# Fitting a minibinder to an oncomodulin-1-like protein

The surface this binder covers runs along the N-terminal helices of an oncomodulin-1-like protein from Elasmobranchii, the sharks and rays, and takes in a loop from later in the chain. It mixes leucines, methionines and alanines with scattered charges. The binder is a 90-residue minibinder with two helices.

Target: MQVLLATALDSVDHERITMKITDFLAAGDVAAALAECKDPGSFQLKKFCKTSGLAKKSVKEIEQIFAILDDNKSGFIEKSELRSFLQYFVPQARKLSDSEMDSFVSAGDADGDGKINLSEFQNLLTT

Starting binder: QQQQQQRRRRRYSEEERREVIRIMEIILRVLMRKLRRLIEKLRNLVRMYRQNGGADSRIFRVVYRRIMRRIFRIRRAIRELEEQRRELQQ

Predicted complex (target, then binder):
């Protein structure tokens, strides 16, 4: 019984992980944010965070969102991970363009290493 | 030049409105699929508990409540999104 219940609990947690970021945000806000940046080149991080509600999340929630985006658990969000940023919200969303990825990293990357750590990510979302 | 967003409460151009509705429909399908899977997991949990004569009832109740809370949250998200979509379609 305990093994079967632990397996059932793991299955529930796994399904949550598959849809993680939308668990933190209102679905209508996510839809509006994605519609605002539907055209390639039109993505602006601060506007997206404001419309989607990411800008209003607590420090703990931002930490959880960072962990979702940090696929390889390196402690950083790398430029290559940003290409699919919108697809974490809706799988059918477009990929970011190279210029949009560069702008994203430039906004968050205070030390110029091409990566965004948790502290930089928190600053991006709150300011 | 902070021009008057708050005085001009136009939500969307016609093109933007259609895109928001399309994305809402995608999200609804994802949420409904997730809800269906959770209900199936709940049924399987109850079946396993009964087949084992009700052993480990404390663990069963913890898992049961966790699944039920997720079902409740998803059902509420679906209702709210359907309401928002209906408002935009008018």
């Amino acid at each position: 019984m305990q093994v079967l219940l632990a397996t059932a609990l793991d299955s529930v947690d796994h399904e949550r992980i598959t849809m993680k970021i939308t668990d933190f945000l209102a679905a209508g806000d996510v839809a509006a944010a994605l519609a605002e940046c539907k055209d390639p080149g039109s993505f602006q991080l601060k506007k997206f965070c404001k419309t989607s509600g990411l800008a209003k999340k607590s420090v703990k929630e931002i930490e959880q969102i960072f962990a979702i985006l940090d696929d390889n658990k390196s402690g950083f969000i790398e430029k290559s991970e940003l290409r699919s940023f919108l697809q974490y919200f809706v799988p059918q969303a477009r990929k970011l363009s190279d210029s949009e990825m560069d702008s994203f990293v430039s906004a968050g990357d205070a030390d110029g290493d091409g990566k965004i750590n948790l502290s930089e990510f928190q600053n991006l979302l709150t300011t | 030049q902070q021009q008057q967003q708050q005085r001009r409460r136009r939500r969307y151009s016609e093109e933007e409105r259609r895109e928001v509705i399309r994305i809402m429909e995608i999200i609804l399908r994802v949420l409904m699929r997730k809800l269906r899977r959770l209900i199936e997991k709940l049924r399987n949990l109850v079946r396993m508990y009964r087949q084992n004569g009700g052993a480990d009832s404390r663990i069963f109740r913890v898992v049961y409540r966790r699944i039920m809370r997720r079902i409740f949250r998803i059902r509420r998200a679906i209702r709210e999104l359907e309401e928002q979509r209906r408002e935009l379609q008018q």

All structures and outcomes here come from computer prediction, with no laboratory measurement behind them. Each variant is built on the running best and compared with it, and edits always refer to binder residues.

## The first helix and its edges

What does Leu38Met do, given that binder Leu38 has no stable contact with the target?

Result: Computed binding is about the same, and the starting design stays. Met38 only grazes target Glu15, so it probably adds little buried surface.

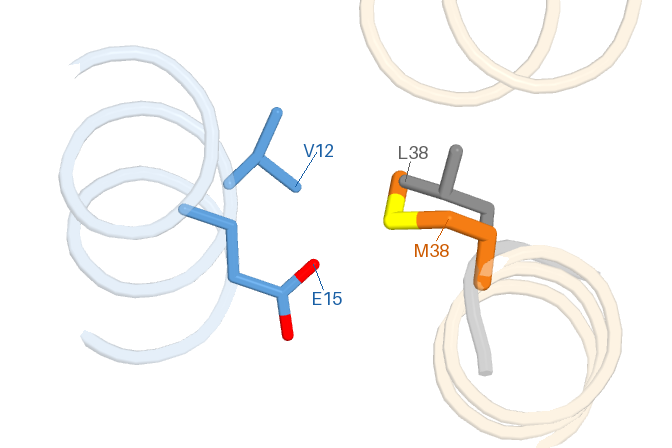
Leu38Met near target Val12 and Glu15, with the old side chain gray, the new one orange and target residues blue. Throughout, dashed lines are the polar contacts of just the one model drawn; a bond that most other predictions lack is treated as absent in the text.

What about Glu16Met + Lys41Ala? Glu16 brushes target Ala35, while Lys41 forms a salt bridge with target Glu15 and a hydrogen bond to the backbone of target Ser11.

Result: Predicted affinity increases, making this the running best. Met16 packs against target Ala35 and Glu36, and Ala41 holds no lasting contact. Nonpolar packing may outweigh the lost polar bonds, though neither edit is tested alone.

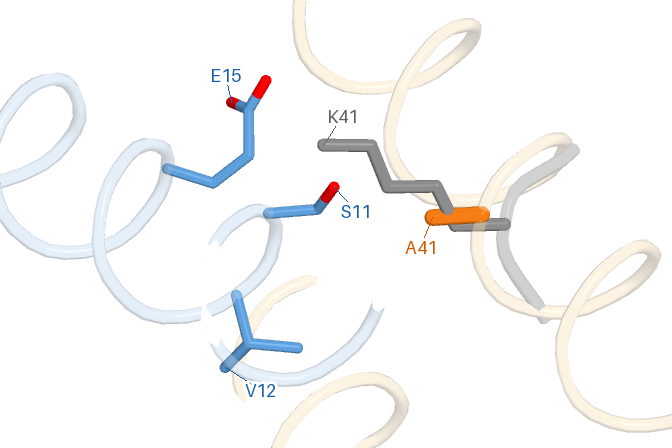
Lys41Ala beside target Ser11, Val12 and Glu15.

Does Tyr12Met + Tyr49Leu matter, when neither tyrosine consistently touches the target?

Result: The variant scores level with the running best and is set aside. The replacements make no firm contact either.

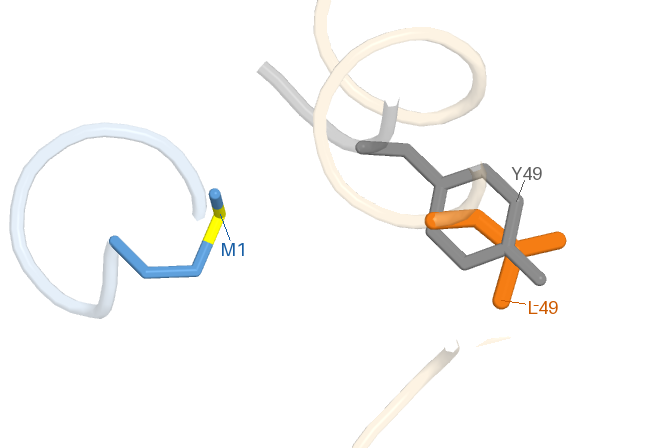
Tyr49Leu with target Met1.

How does Met48His + Arg70Glu fare? Met48 rests on target Leu4 and Ala8, and Arg70 has no steady partner in this model.

Result: Computed binding goes down, so the pair is dropped. His48 lies against target Met1 and Leu4, while Glu70 skims target Val12 and Arg16. Polar histidine may suit this greasy patch less than methionine does, but the glutamate could also be responsible.

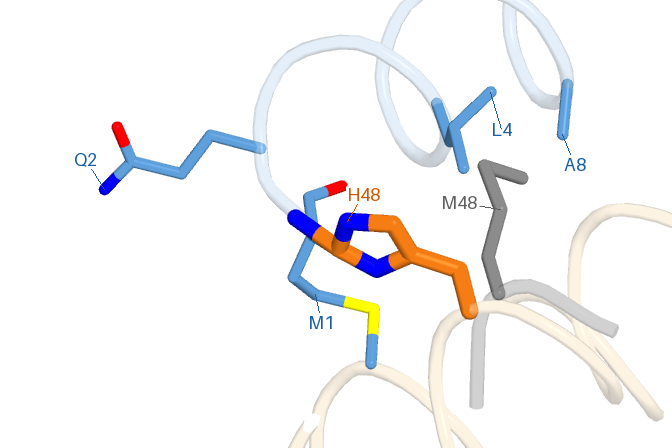
Met48His among target Met1, Gln2, Leu4 and Ala8.

## Along the second helix

What comes of Ile74Thr + Gln84Asp? Ile74 makes no regular contact, and Gln84 just reaches target Gly28.

Result: The pair is predicted to improve binding and is carried forward. Thr74 and Asp84 touch no more than their predecessors. Binder Arg66 no longer sits near the like charge of target Arg16, but the edited residues' own contacts don't explain the gain.

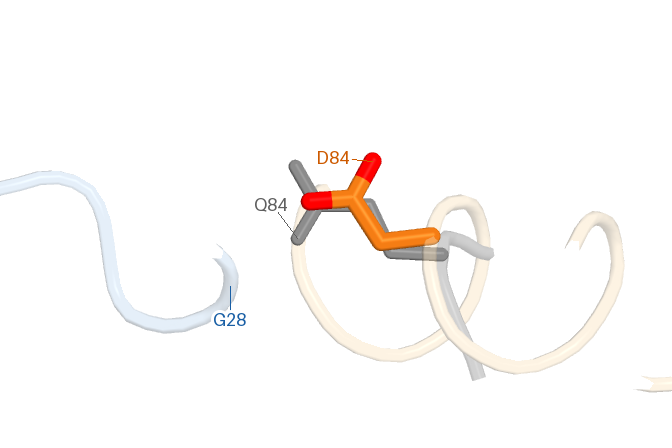
Gln84Asp next to target Gly28.

And Leu81Met + Asp84Leu, where Leu81 leans on target Ala27 and Asp84 grazes target Gly28?

Result: Predicted affinity hardly changes, and neither edit is kept. The new side chains meet the same partners. The binder shifts, gaining packing at target Val90 and Ala27 while losing some at Met1 and Leu5, changes that may cancel.

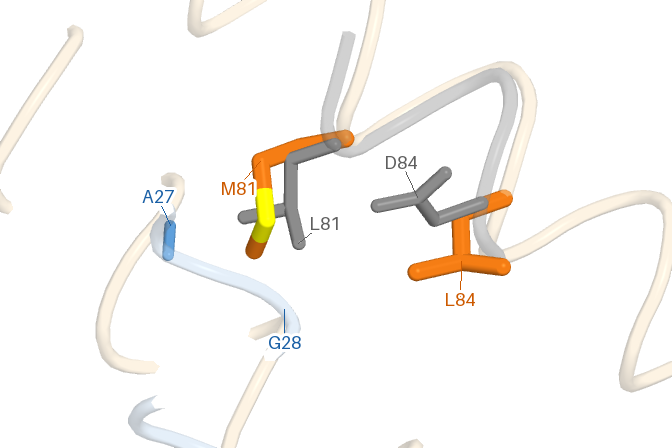
Leu81Met + Asp84Leu with target Ala27 and Gly28.

What happens with Leu38Pro + Ile59Leu? Leu38 now contacts target Ile17, and Ile59 lies against target Gln2 and Leu5.

Result: Computed binding holds steady, leaving the running best in place. Leu59 keeps the same partners, as suits a conservative swap. Pro38 only brushes target Glu15, and the model tolerates it despite proline's tendency to disrupt helices.

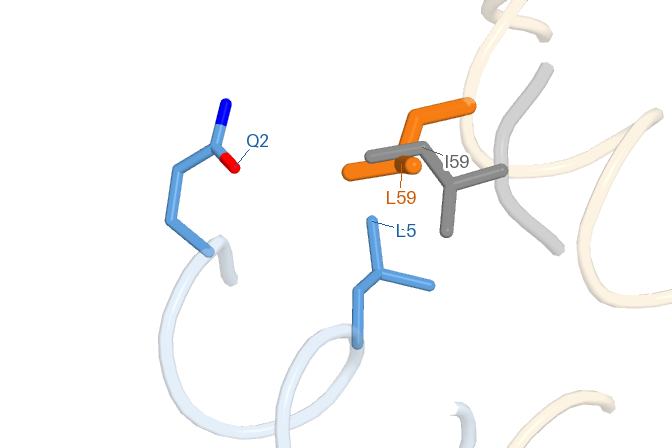
Ile59Leu against target Gln2 and Leu5.

What does Arg70His do? In the running best, Arg70 forms a salt bridge with target Asp13, packs against target Ile17 and hydrogen-bonds to its backbone.

Result: Computed binding goes up, and this becomes the running best. The binder settles into a different pose, with His70 against target Leu5. This edit stands alone, so it earns the credit. A compact, mostly neutral ring may allow a fit worth more than the arginine's polar bonds.

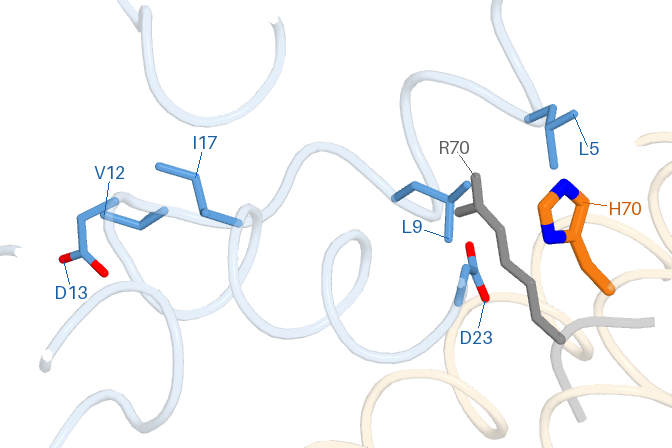
Arg70His with target Leu5, Leu9, Asp13 and Ile17.

How does Val63Ile + Ala77Tyr compare? Val63 sits on target Met1, while Ala77 has no stable contact.

Result: It scores far below the running best and is discarded. The pose moves, Ile63 meets target Leu5, and Tyr77 presses against target Asp23 and hydrogen-bonds to its backbone. Binder Val20 loses target Ala31. The added bulk may push the binder out of position.

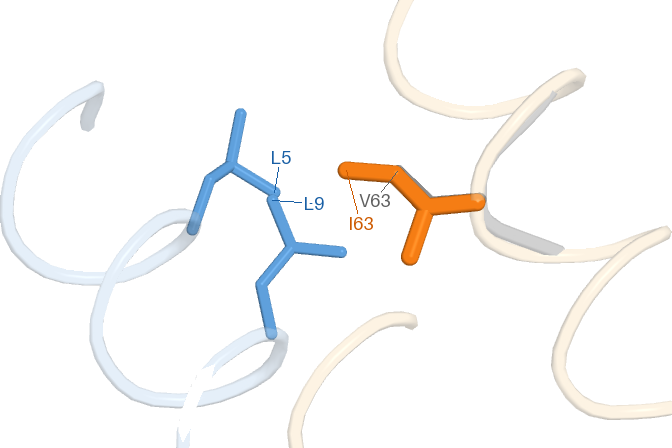
Val63Ile near target Leu5 and Leu9, with the old binder superimposed on the new pose.

What of Val30Ala + Ala77Tyr? Binder Val30 nestles among target Glu15, Thr18, Met19 and Pro91, and Ala77 is again without a partner.

Result: Predicted affinity decreases sharply, so neither edit stays. In a shifted pose, Ala30 scarcely reaches target Met19. Tyr77 packs against target Thr22, Ala26 and Ala27 and hydrogen-bonds to the backbone of Leu25 and Ala27. Either the lost valine or the added ring could be the cause.

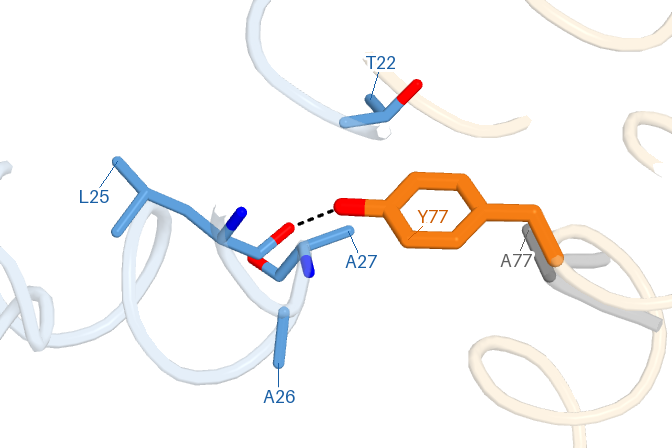
Ala77Tyr beside target Thr22, Leu25, Ala26 and Ala27.

Where does Asn52His + Ala77Tyr land, with neither original residue holding a steady contact?

Result: It is predicted to impair binding and is also dropped. His52 reaches target Met1, Tyr77 again meets target Asp23, and the binder moves. Every Tyr77 variant both shifts and scores lower, suggesting that the ring makes its contacts at the expense of the overall fit.

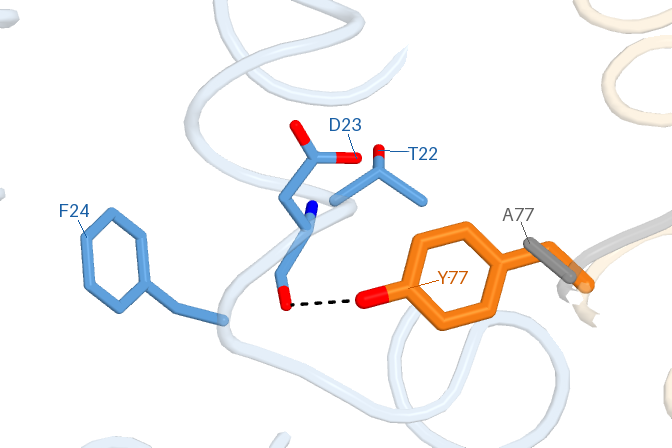
Ala77Tyr next to target Thr22, Asp23 and Phe24.

## The long face of the first helix

What follows from Ile26Glu + Ile27Ala? Ile26 covers target Val90 and Gln92, and Ile27 fits against target Ala27, Val30, Ala31 and Val90.

Result: Computed binding falls steeply, and the variant is rejected. The model cannot place the binder with confidence, so there are no new contacts to read. Adding a charge beside target Val90 while shrinking the neighbouring side chain probably undoes a hydrophobic anchor.

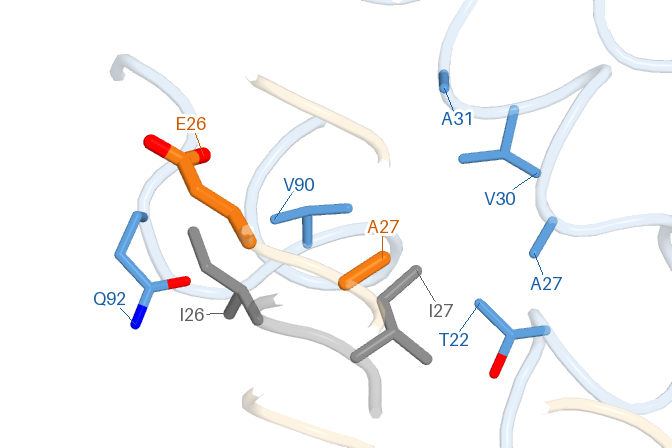
Ile26Glu + Ile27Ala with target Ala27, Val30, Ala31, Val90 and Gln92.

How about Val30Met + Lys34Tyr? Binder Val30 sits among target Glu15, Thr18, Met19 and Pro91. Lys34 packs against target Leu9 and Met19, hydrogen-bonds to the Met19 backbone and forms a salt bridge with target Asp23.

Result: Predicted affinity is essentially unchanged, and the running best stands. Met30 keeps the valine's partners, while Tyr34 retains only the packing on target Met19. Binder Leu31 also reaches that methionine, perhaps offsetting the lost polar bonds.

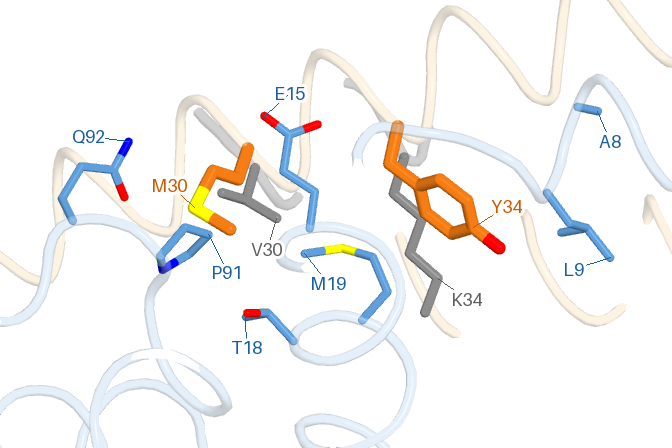
Val30Met + Lys34Tyr around target Leu9, Glu15, Thr18, Met19 and Pro91.

What is the effect of Leu31Glu + Leu45Val? Leu31 touches target Thr22, and Leu45 covers target Met1 and Leu4.

Result: The variant scores below the running best and is not kept. The pose shifts, Glu31 sits near the like charge of target Asp23, and the shorter Val45 only skims target Leu5 and Ala8. Repulsion and lost packing are both plausible causes.

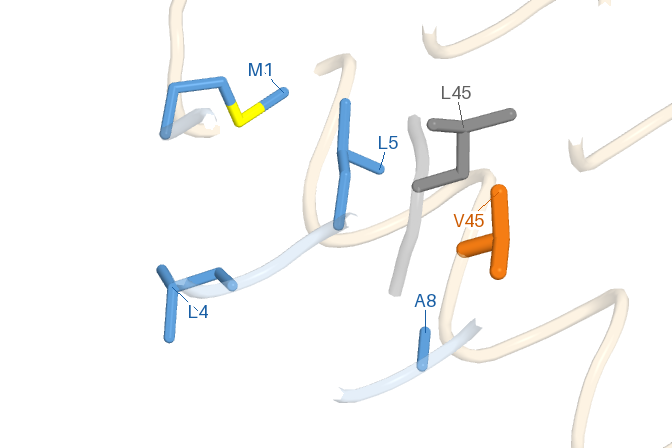
Leu45Val with target Met1, Leu4, Leu5 and Ala8.

What does Ile23Val + Ile27Gly bring? Ile23 spans target Ala31, Leu34, Ala35 and Val90, and Ile27 adjoins it on target Ala27, Val30, Ala31 and Val90.

Result: Computed binding goes down by a wide margin, and both edits are discarded. Val23 keeps only target Ala31 and Leu34, and Gly27 has no lasting contact. The binder shifts, breaking the bridge from its Lys34 to target Asp23. The target's small alanines likely need large nonpolar partners to fill the gap, and glycine may also loosen the helix.

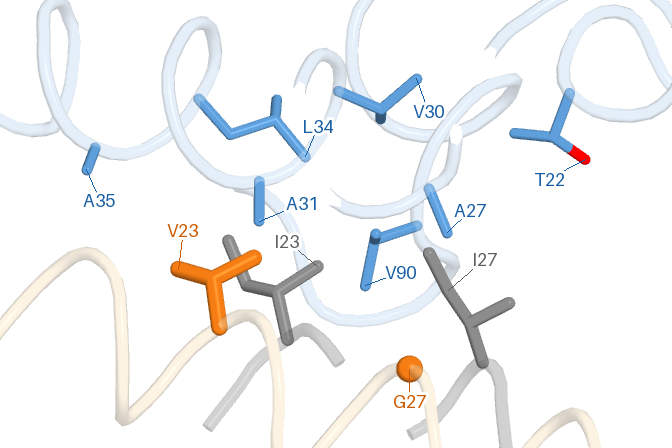
Ile23Val + Ile27Gly facing target Ala27, Val30, Ala31, Leu34, Ala35 and Val90.

How does Ala41Ile + Asp84Gln do? Ala41 lightly touches target Leu4 and Ala8, and Asp84 grazes target Gly28.

Result: Predicted affinity decreases, so the pair is left behind. Ile41 packs against target Ser11 and Val12, Gln84 still only brushes Gly28, and binder Val20 loses target Ala31. Position 41 may prefer a small side chain, consistent with the earlier gain that included Lys41Ala, but the return to Gln84 could contribute.

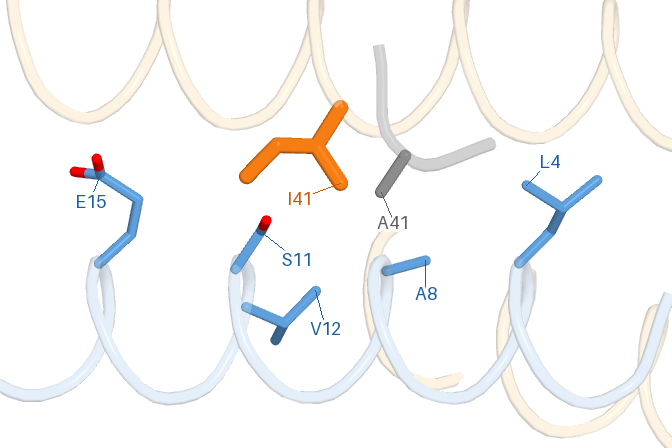
Ala41Ile among target Leu4, Ala8, Ser11, Val12 and Glu15.

What does Val30Ala do alone, at the position that meets target Glu15, Thr18, Met19 and Pro91?

Result: Computed binding stays about level, and the valine remains. The pose shifts and Ala30 barely reaches target Met19, so the valine's packing appears dispensable. This points to the tyrosine as the likelier cause of the steep drop with Val30Ala + Ala77Tyr.

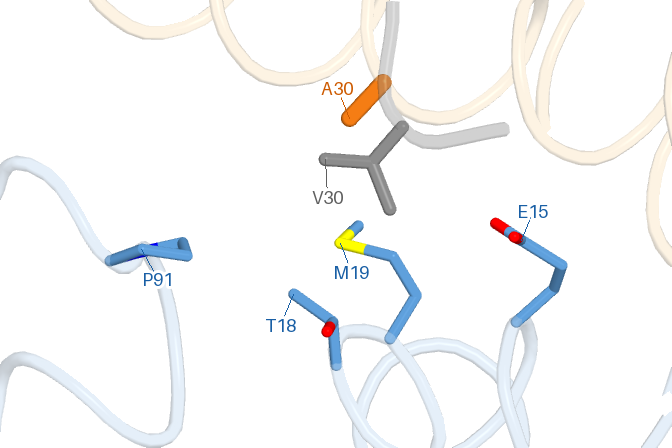
Val30Ala with target Glu15, Thr18, Met19 and Pro91.

## The interface as a whole

The best design carries Glu16Met + Lys41Ala + Arg70His + Ile74Thr + Gln84Asp. It scores far above the start, and its interface is predicted with confidence.

Final binder: QQQQQQRRRRRYSEEMRREVIRIMEIILRVLMRKLRRLIEALRNLVRMYRQNGGADSRIFRVVYRRIMRHIFRTRRAIRELEEDRRELQQ

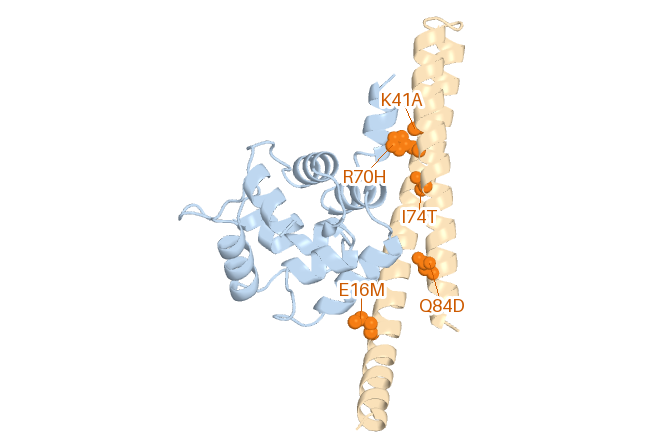
The final complex, with the target pale blue, the binder pale orange and side chains that differ from the start as orange spheres.

The predictions favor large nonpolar side chains at binder positions 23, 26 and 27, covering the target's alanine-rich helix and Val90. Met16 and Val20 extend that strip. At the target's N-terminal helix, they favor hydrophobic residues at binder positions 45, 48 and 59, with histidine at 70 against target Leu5. Most of this evidence comes from paired edits.

Between those patches, binder Arg33 and Arg37 pair with target Glu15, and binder Lys34 with target Asp23. Salt bridges seem negotiable, however, since variants that give them up at positions 34, 41 and 70 score as well or better. Position 30 accepts alanine, valine or methionine.

The predictions argue for keeping positions 41 and 77 small. They argue against trimming the isoleucine cluster, placing an acid beside target Val90 or Asp23, and adding bulk that gains local contacts while displacing the rest of the binder.